Designing a minibinder against glycine cleavage system protein H

How does a small helical protein grip a surface that mixes exposed aromatic rings, acidic side chains and open backbone? Rings favor cover from water, while charged and polar groups need partners if they are to give water up. Our target, glycine cleavage system protein H from Eubacteriales, poses both problems at one site.

Target sequence: MKVKRGLFYTASHEWVDFMPDGTARVGISDFVPQKRGKISFLNLCDEGEYYQSGEVIGDAEAFKGVWDISAPVSGTVLRINDDLLDDPQSINSDPYGSWLVEFGDAERGSGLMTAQEYCKYLGKEAEMI

Starting binder: SEEEEEEDRRETIEAHEILVELMIELRRKIRKNPGDKLAAEAFDRGSKIRKLIIYNGFRHAVDSPEFKEFLAVIEQTERALAA

The predicted pose of the binder on its target:
Amino acid sequence: MKVKRGLFYTASHEWVDFMPDGTARVGISDFVPQKRGKISFLNLCDEGEYYQSGEVIGDAEAFKGVWDISAPVSGTVLRINDDLLDDPQSINSDPYGSWLVEFGDAERGSGLMTAQEYCKYLGKEAEMI
Amino acid sequence: SEEEEEEDRRETIEAHEILVELMIELRRKIRKNPGDKLAAEAFDRGSKIRKLIIYNGFRHAVDSPEFKEFLAVIEQTERALAA
Repeated sequence: MKVKRGLFYTASHEWVDFMPDGTARVGISDFVPQKRGKISFLNLCDEGEYYQSGEVIGDAEAFKGVWDISAPVSGTVLRINDDLLDDPQSINSDPYGSWLVEFGDAERGSGLMTAQEYCKYLGKEAEMI
Repeated sequence: SEEEEEEDRRETIEAHEILVELMIELRRKIRKNPGDKLAAEAFDRGSKIRKLIIYNGFRHAVDSPEFKEFLAVIEQTERALAA
């Protein structure tokens, strides 16, 4: 189970990539396809919507269940990755290249972990990359 | 029987894959025309069917009135495109 350096992580397995211009890209970590099953479908929020950190912004569907995706930051949704919505299986092979949502004026939520902290949170099966 | 159980599993996997492809196509259609109410209704109903399959199984989902209603909306969507 891979953990990418340079990202921040939530306890609910979202990753965040903060940009210098104040935007942030959000995705789901490798934990999800590895432990919750191969992702087959995504449901995401709409552009222009505002979310507080912790609020549900979508869900990921696998054969065995559906899991919520929560906002790791507070901010307004600037973009949705339509290419990923049209090919959700990309998460299964490249979760850290498969951004879901881009927030503007992103404010960090509480409880964000560094990659090192997230590796400790996941335990011995985690491998930092 | 074991043969019936194996066939049900195979049908469930096949139905799930077909439904995923249809849902992606419906979302593309809505993206091109956000005012397409039939496609939006079909997408909403298809999302409920996916959840029935995931949590209750294929046989339960296809025998449900929700599935029959979904198919009816899909047929209407296809007829609207042909007109």

Every structure and binding outcome here is a computed prediction, and none comes from an experiment. Substitutions are always in the binder, and each mutant is compared with its parent, the best design so far.

1. Problem: Binder Arg27 lies against target Phe41 and Leu85 and hydrogen-bonds to the target backbone at Leu42 and Leu85. Binder Phe43 also meets target Phe41. Does R27G with F43G retain, exceed or fall short of the parent's binding? Solution: It is predicted to fall far short, with no reliable bound arrangement. Lost contacts and helices loosened by glycine could both contribute.

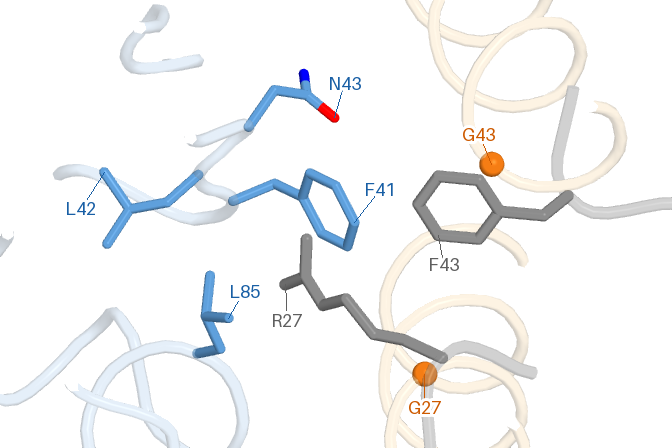
R27G and F43G near target Phe41, Leu42 and Leu85, with old side chains gray, new ones orange and target residues blue. These views use one predicted model apiece and draw its polar contacts as dashes; only those that persist from model to model count as bonds in the text.

2. Problem: Binder Arg28 forms a salt bridge with target Asp86, and binder Arg31 with target Asp82 and Asp86. Would dropping the mutant with R28L and R31E mean missing a better binder? Solution: No, predicted binding declines sharply, and no dependable complex emerges. Removing both positive charges and adding a negative one probably suits this acidic patch poorly.

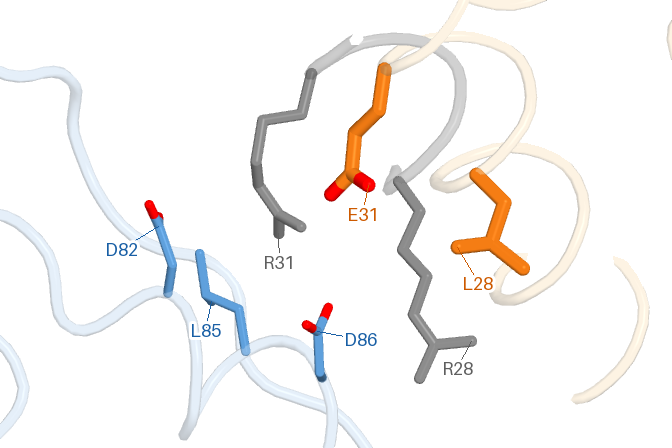
R28L and R31E near target Asp82, Leu85 and Asp86.

3. Problem: Binder Ile54, in the second helix, rests on target Gly65. What outcome do you expect from I54Q? Solution: Predicted binding is comparable, so the parent stays. The glutamine hydrogen-bonds to the backbone of target Ala62, while binder Tyr55 loses its hold on target Val66. Gain and loss may cancel.

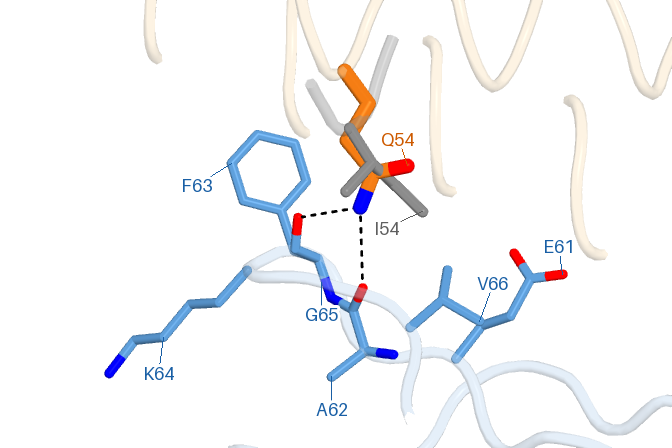
I54Q beside target Ala62, Gly65 and Val66.

4. Problem: We need a binder at least as good as the parent. Does R28Q, which removes a salt bridge to target Asp86, clear that bar? Solution: Yes, it is predicted to match the parent, though it does not replace it. Glutamine touches the same aspartate and hydrogen-bonds to it, suggesting that a neutral donor can stand in for the charge.

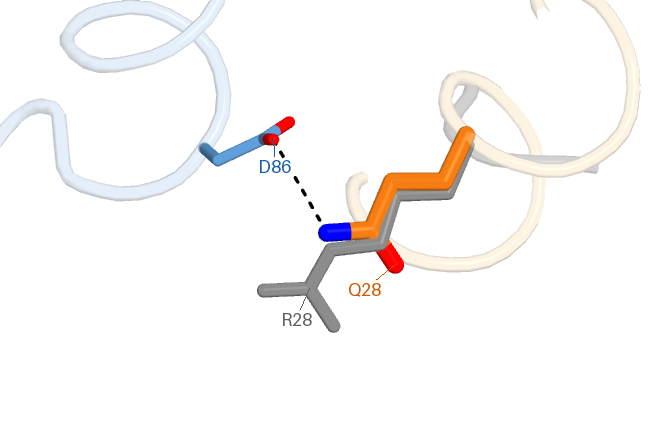
R28Q beside target Asp86.

5. Problem: Binder Tyr55 leans on target Val66 and hydrogen-bonds to its backbone. How does Y55H look for binding? Solution: Unremarkable, with computed binding about unchanged and the parent kept. Histidine finds no lasting partner, and binder Ile54 leaves target Gly65. These contacts apparently contribute little in this parent.

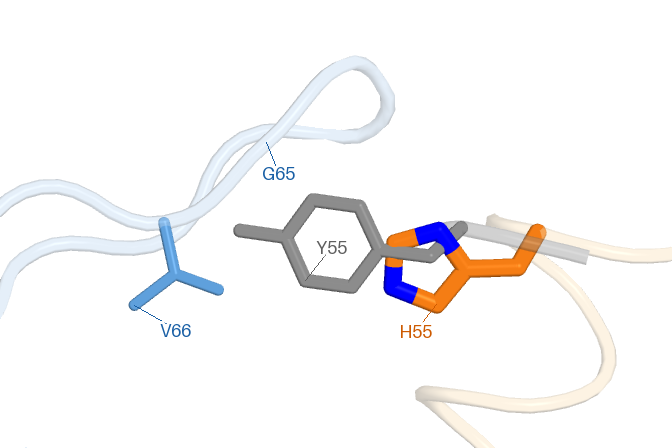
Y55H near target Gly65 and Val66.

6. Problem: Return to binder Arg28, paired with target Asp86. Is binding enhanced by R28S? Solution: No, it is predicted to be diminished. Serine only grazes the aspartate, and binder Ile54 and Tyr55 lose their contacts with target Gly65 and Val66. Since glutamine is tolerated here, serine probably lacks the necessary reach.

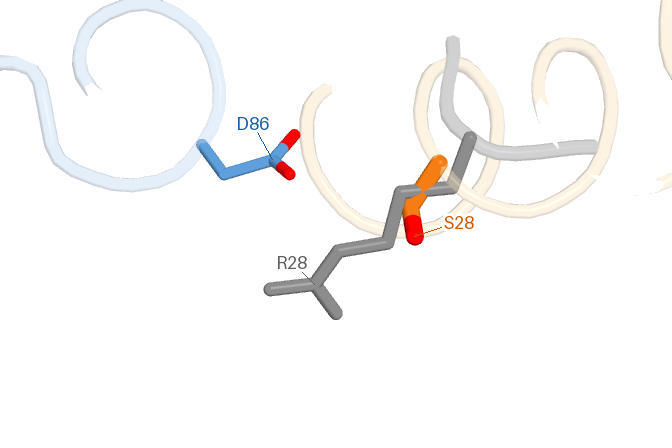
R28S beside target Asp86.

7. Problem: Binder Met23, in the first helix, sits against target Phe41. Does M23N retain, exceed or fall short of the parent's binding? Solution: It exceeds it in the prediction, and this mutant becomes the parent. Asparagine meets the same ring. A shorter side chain may fit more comfortably, although the contacts alone do not explain the gain.

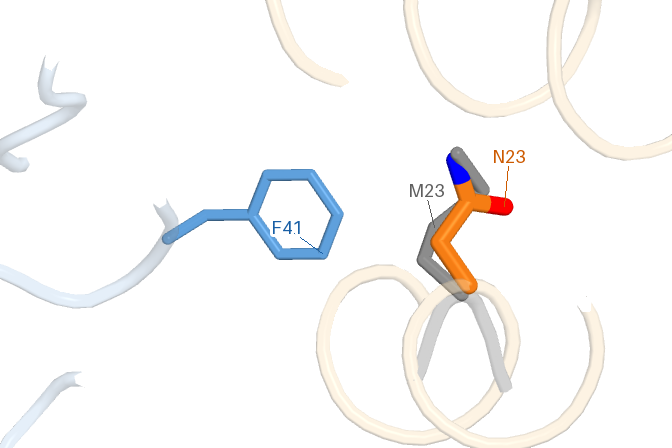
M23N beside target Phe41.

8. Problem: Binder Ile13 touches target Phe63. If we discard I13K, do we miss a better binder? Solution: No, it is expected to bind about the same. Lysine only brushes the ring, and binder Ile54 and Tyr55 lose some packing. Binder His16 now reaches target Glu61 and Phe63, however, and binder Arg50 settles against that glutamate, which may compensate.

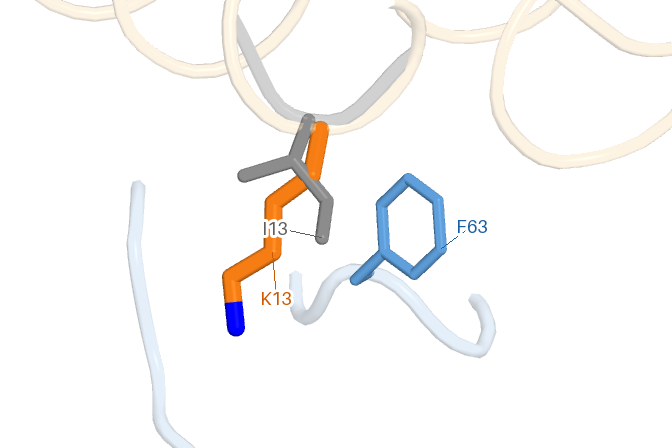
I13K beside target Phe63.

9. Problem: Binder His16 scarcely reaches target Ser40, and binder Ile54 rests on target Gly65. What do you expect from H16F with I54V? Solution: Predicted binding is greatly improved, and both substitutions carry forward. Binder Phe16 meets target Phe63, and binder Val54 contacts target Gly65 and Val66, although binder Tyr55 loses its backbone hydrogen bond and its contact with that glycine. Better nonpolar packing is plausible, but neither substitution can take sole credit.

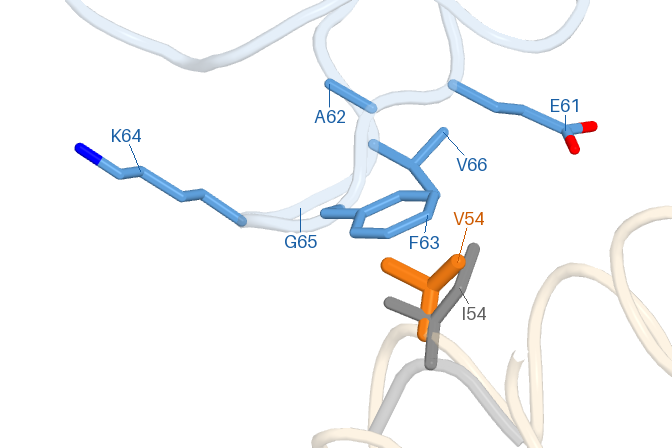
I54V beside the target stretch from Glu61 to Val66.

10. Problem: Binder Arg31 bridges target Asp82 and Asp86. Is the R31E mutant at least as good as the parent? Solution: Yes, modelled binding matches, and the parent stays. This holds even though glutamate puts a like charge near target Asp82 and binder Phe16 leaves target Phe63. The bridges seem dispensable here, so mutant 2 may suffer from R28L or from the combination, though its parent differs.

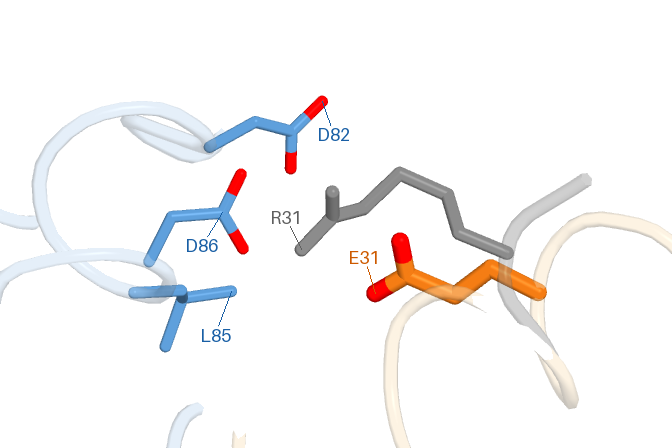
R31E near target Asp82, Leu85 and Asp86.

11. Problem: Take the same Arg31, within the binder's first helix and paired with both target aspartates. How does R31P look? Solution: Very poor, with predicted binding deteriorating steeply. Proline keeps no stable contact with the target. Because glutamate is tolerated, the likelier cause is the backbone: proline lacks the amide hydrogen that a helix uses and tends to kink it.

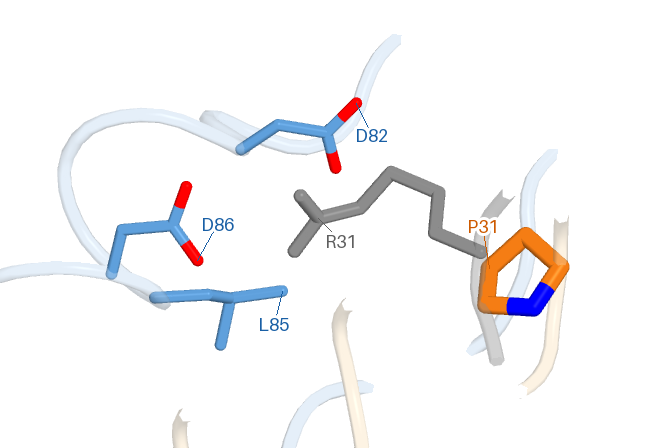
R31P near target Asp82, Leu85 and Asp86.

12. Problem: Binder Asn23 lies against target Phe41. Does N23Y enhance binding? Solution: No, computed binding is greatly diminished. Tyrosine still touches the ring, so contact alone is no explanation. With asparagine ahead of methionine and tyrosine far behind asparagine, we can infer that room is limited.

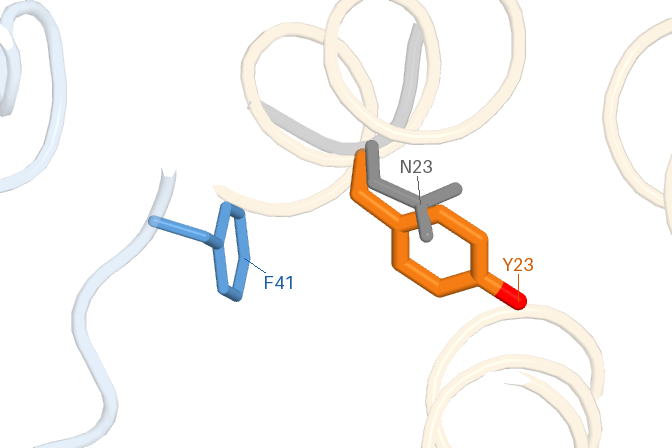
N23Y beside target Phe41.

13. Problem: Binder Asp36 sits in a loop without a regular target partner, while binder Val54 contacts target Gly65 and Val66. Does D36N with V54I retain, exceed or fall short of the parent's binding? Solution: It is predicted to fall short. The asparagine also stays clear of the target, the isoleucine keeps only the glycine contact, and binder Tyr55 regains its backbone hydrogen bond. Altered packing or the lost loop charge could be responsible.

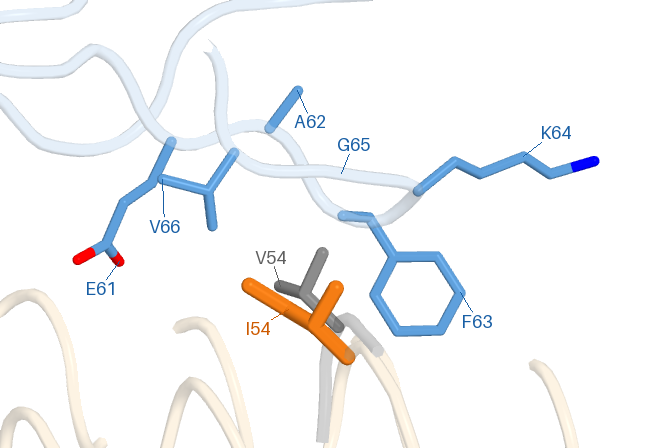
V54I beside the target stretch from Glu61 to Val66.

14. Problem: Binder Arg27 engages target Phe41, Leu42 and Leu85, and binder Arg31 pairs with target Asp82 and Asp86. Would setting aside R27E with R31G cost us a better binder? Solution: No, expected binding declines drastically, and the mutant cannot be placed with confidence. Glutamate cannot donate arginine's hydrogen bonds to backbone carbonyls, and glycine may also weaken the helix.

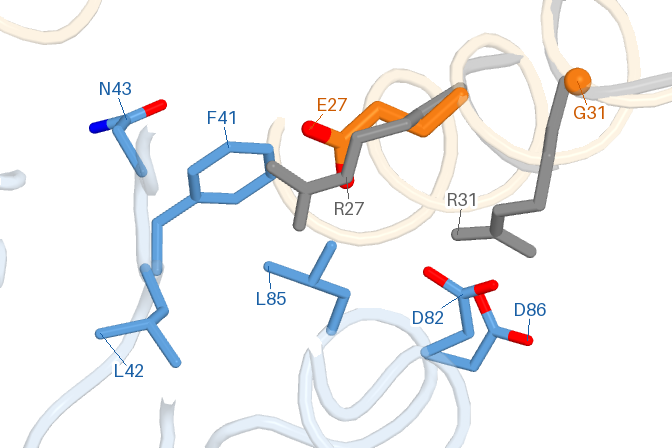
R27E and R31G, laid onto the parent's pose, near target Phe41, Leu42, Asp82, Leu85 and Asp86.

15. Problem: Binder Lys51 forms a salt bridge with target Asp59 and touches target Glu61 and Val66. Binder Phe58, in a loop, meets target Phe63. What should we expect from K51W with F58Y? Solution: Predicted binding is comparable, and neither is kept. Tryptophan trades the bridge for a hydrogen bond to target Glu61, and both new residues preserve the old packing. Binder Tyr55 regains its backbone bond while binder Phe16 leaves target Phe63, so the exchanges may balance.

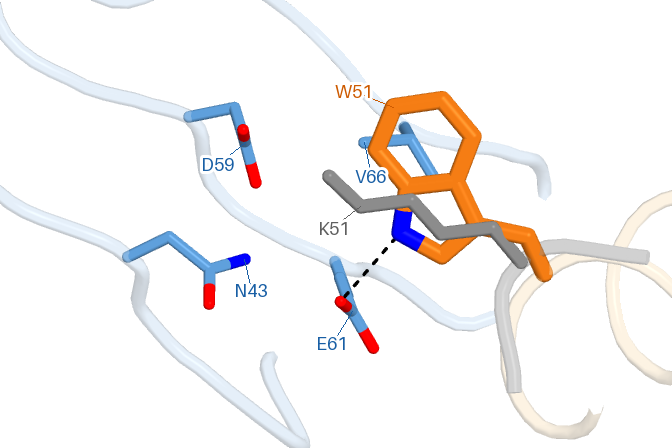
K51W near target Asp59, Glu61 and Val66.

16. Problem: Binder Val54 touches target Gly65 and Val66, while binder His60, in a loop, has no persistent target contact. Does V54I with H60F at least equal the parent? Solution: Yes, it is predicted to surpass it, and becomes the parent. Isoleucine keeps both contacts and adds target Glu61, while the phenylalanine finds no steady partner. V54I also appears in mutant 13, so the accompanying substitution seems to matter, perhaps through loop shape.

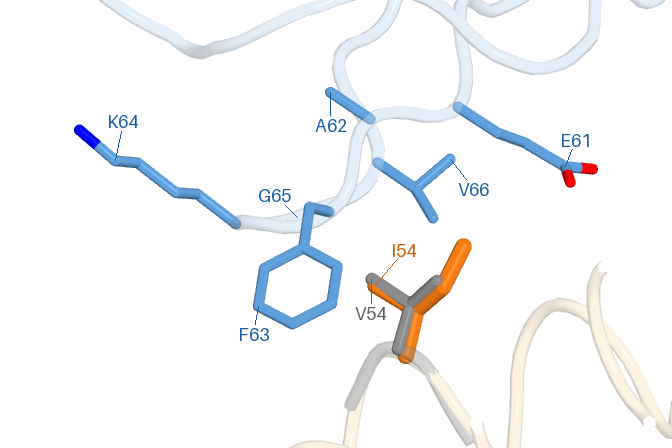
V54I near target Glu61, Gly65 and Val66.

17. Problem: Binder Tyr55 now rests on target Val66. How does Y55R look? Solution: Unremarkable, with modelled binding about unchanged and the parent retained. Arginine only skims the valine. Together with the histidine mutant, this suggests that the position contributes little.

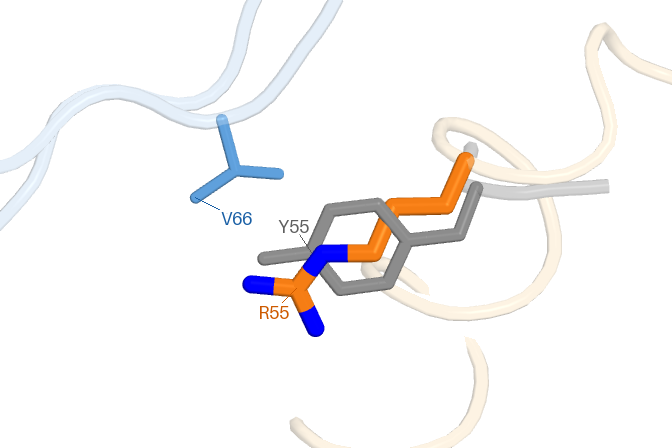
Y55R beside target Val66.

18. Problem: Binder Ile24 nestles among target Phe41, Asp86 and Pro88, while binder Arg27 engages target Phe41, Leu42 and Leu85. Is binding enhanced by I24W with R27L? Solution: No, it is predicted to be severely diminished, with no trustworthy bound structure. Tryptophan may be too large, and leucine's side chain cannot hydrogen-bond to the target backbone, but we cannot separate the two effects.

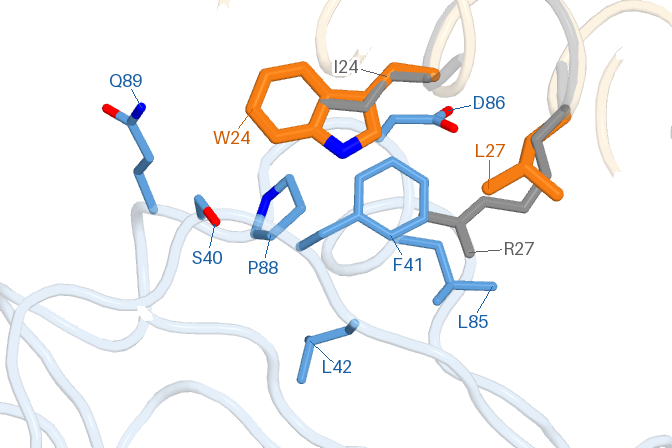
I24W and R27L, laid onto the parent's pose, near target Phe41, Leu42, Leu85, Asp86 and Pro88.

The best design overall is mutant 16, which carries H16F, M23N and H60F, with position 54 back at isoleucine. It is predicted to bind far better than the start, and its interface is modelled with confidence.

Final binder: SEEEEEEDRRETIEAFEILVELNIELRRKIRKNPGDKLAAEAFDRGSKIRKLIIYNGFRFAVDSPEFKEFLAVIEQTERALAA

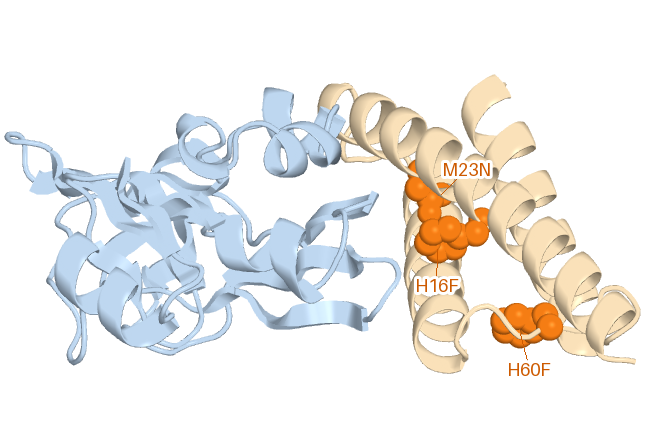
The final complex, with the target pale blue, the binder pale orange and side chains that differ from the start as orange spheres.

What, then, does this target want? The predictions favor surrounding target Phe41 with binder Asn23, Ile24, Arg27, Phe43 and Arg50, with a compact side chain at 23. Arginine at 27 appears central, since it combines packing with hydrogen bonds to the target backbone, although it is only ever changed alongside another residue. At binder position 28, a long hydrogen-bond donor, arginine or glutamine, suits target Asp86.

The predictions also favor a branched nonpolar residue at binder position 54, beside target Gly65 and Val66, though glutamine is tolerated. Binder Arg9, Ile13 and Phe58 cover target Phe63, while binder Arg50 and Lys51 pair with target Glu61 and Asp59, respectively. Phenylalanines at binder positions 16 and 60 accompany predicted gains, but neither is tested alone or holds a steady contact in the final complex. Binder positions 13, 31, 51 and 55 allow some latitude.

The predictions argue against a bulky ring at binder position 23, a short side chain at 28, proline at 31, giving up Arg27, and replacing both Arg28 and Arg31 with side chains that cannot hydrogen-bond to the target's aspartates.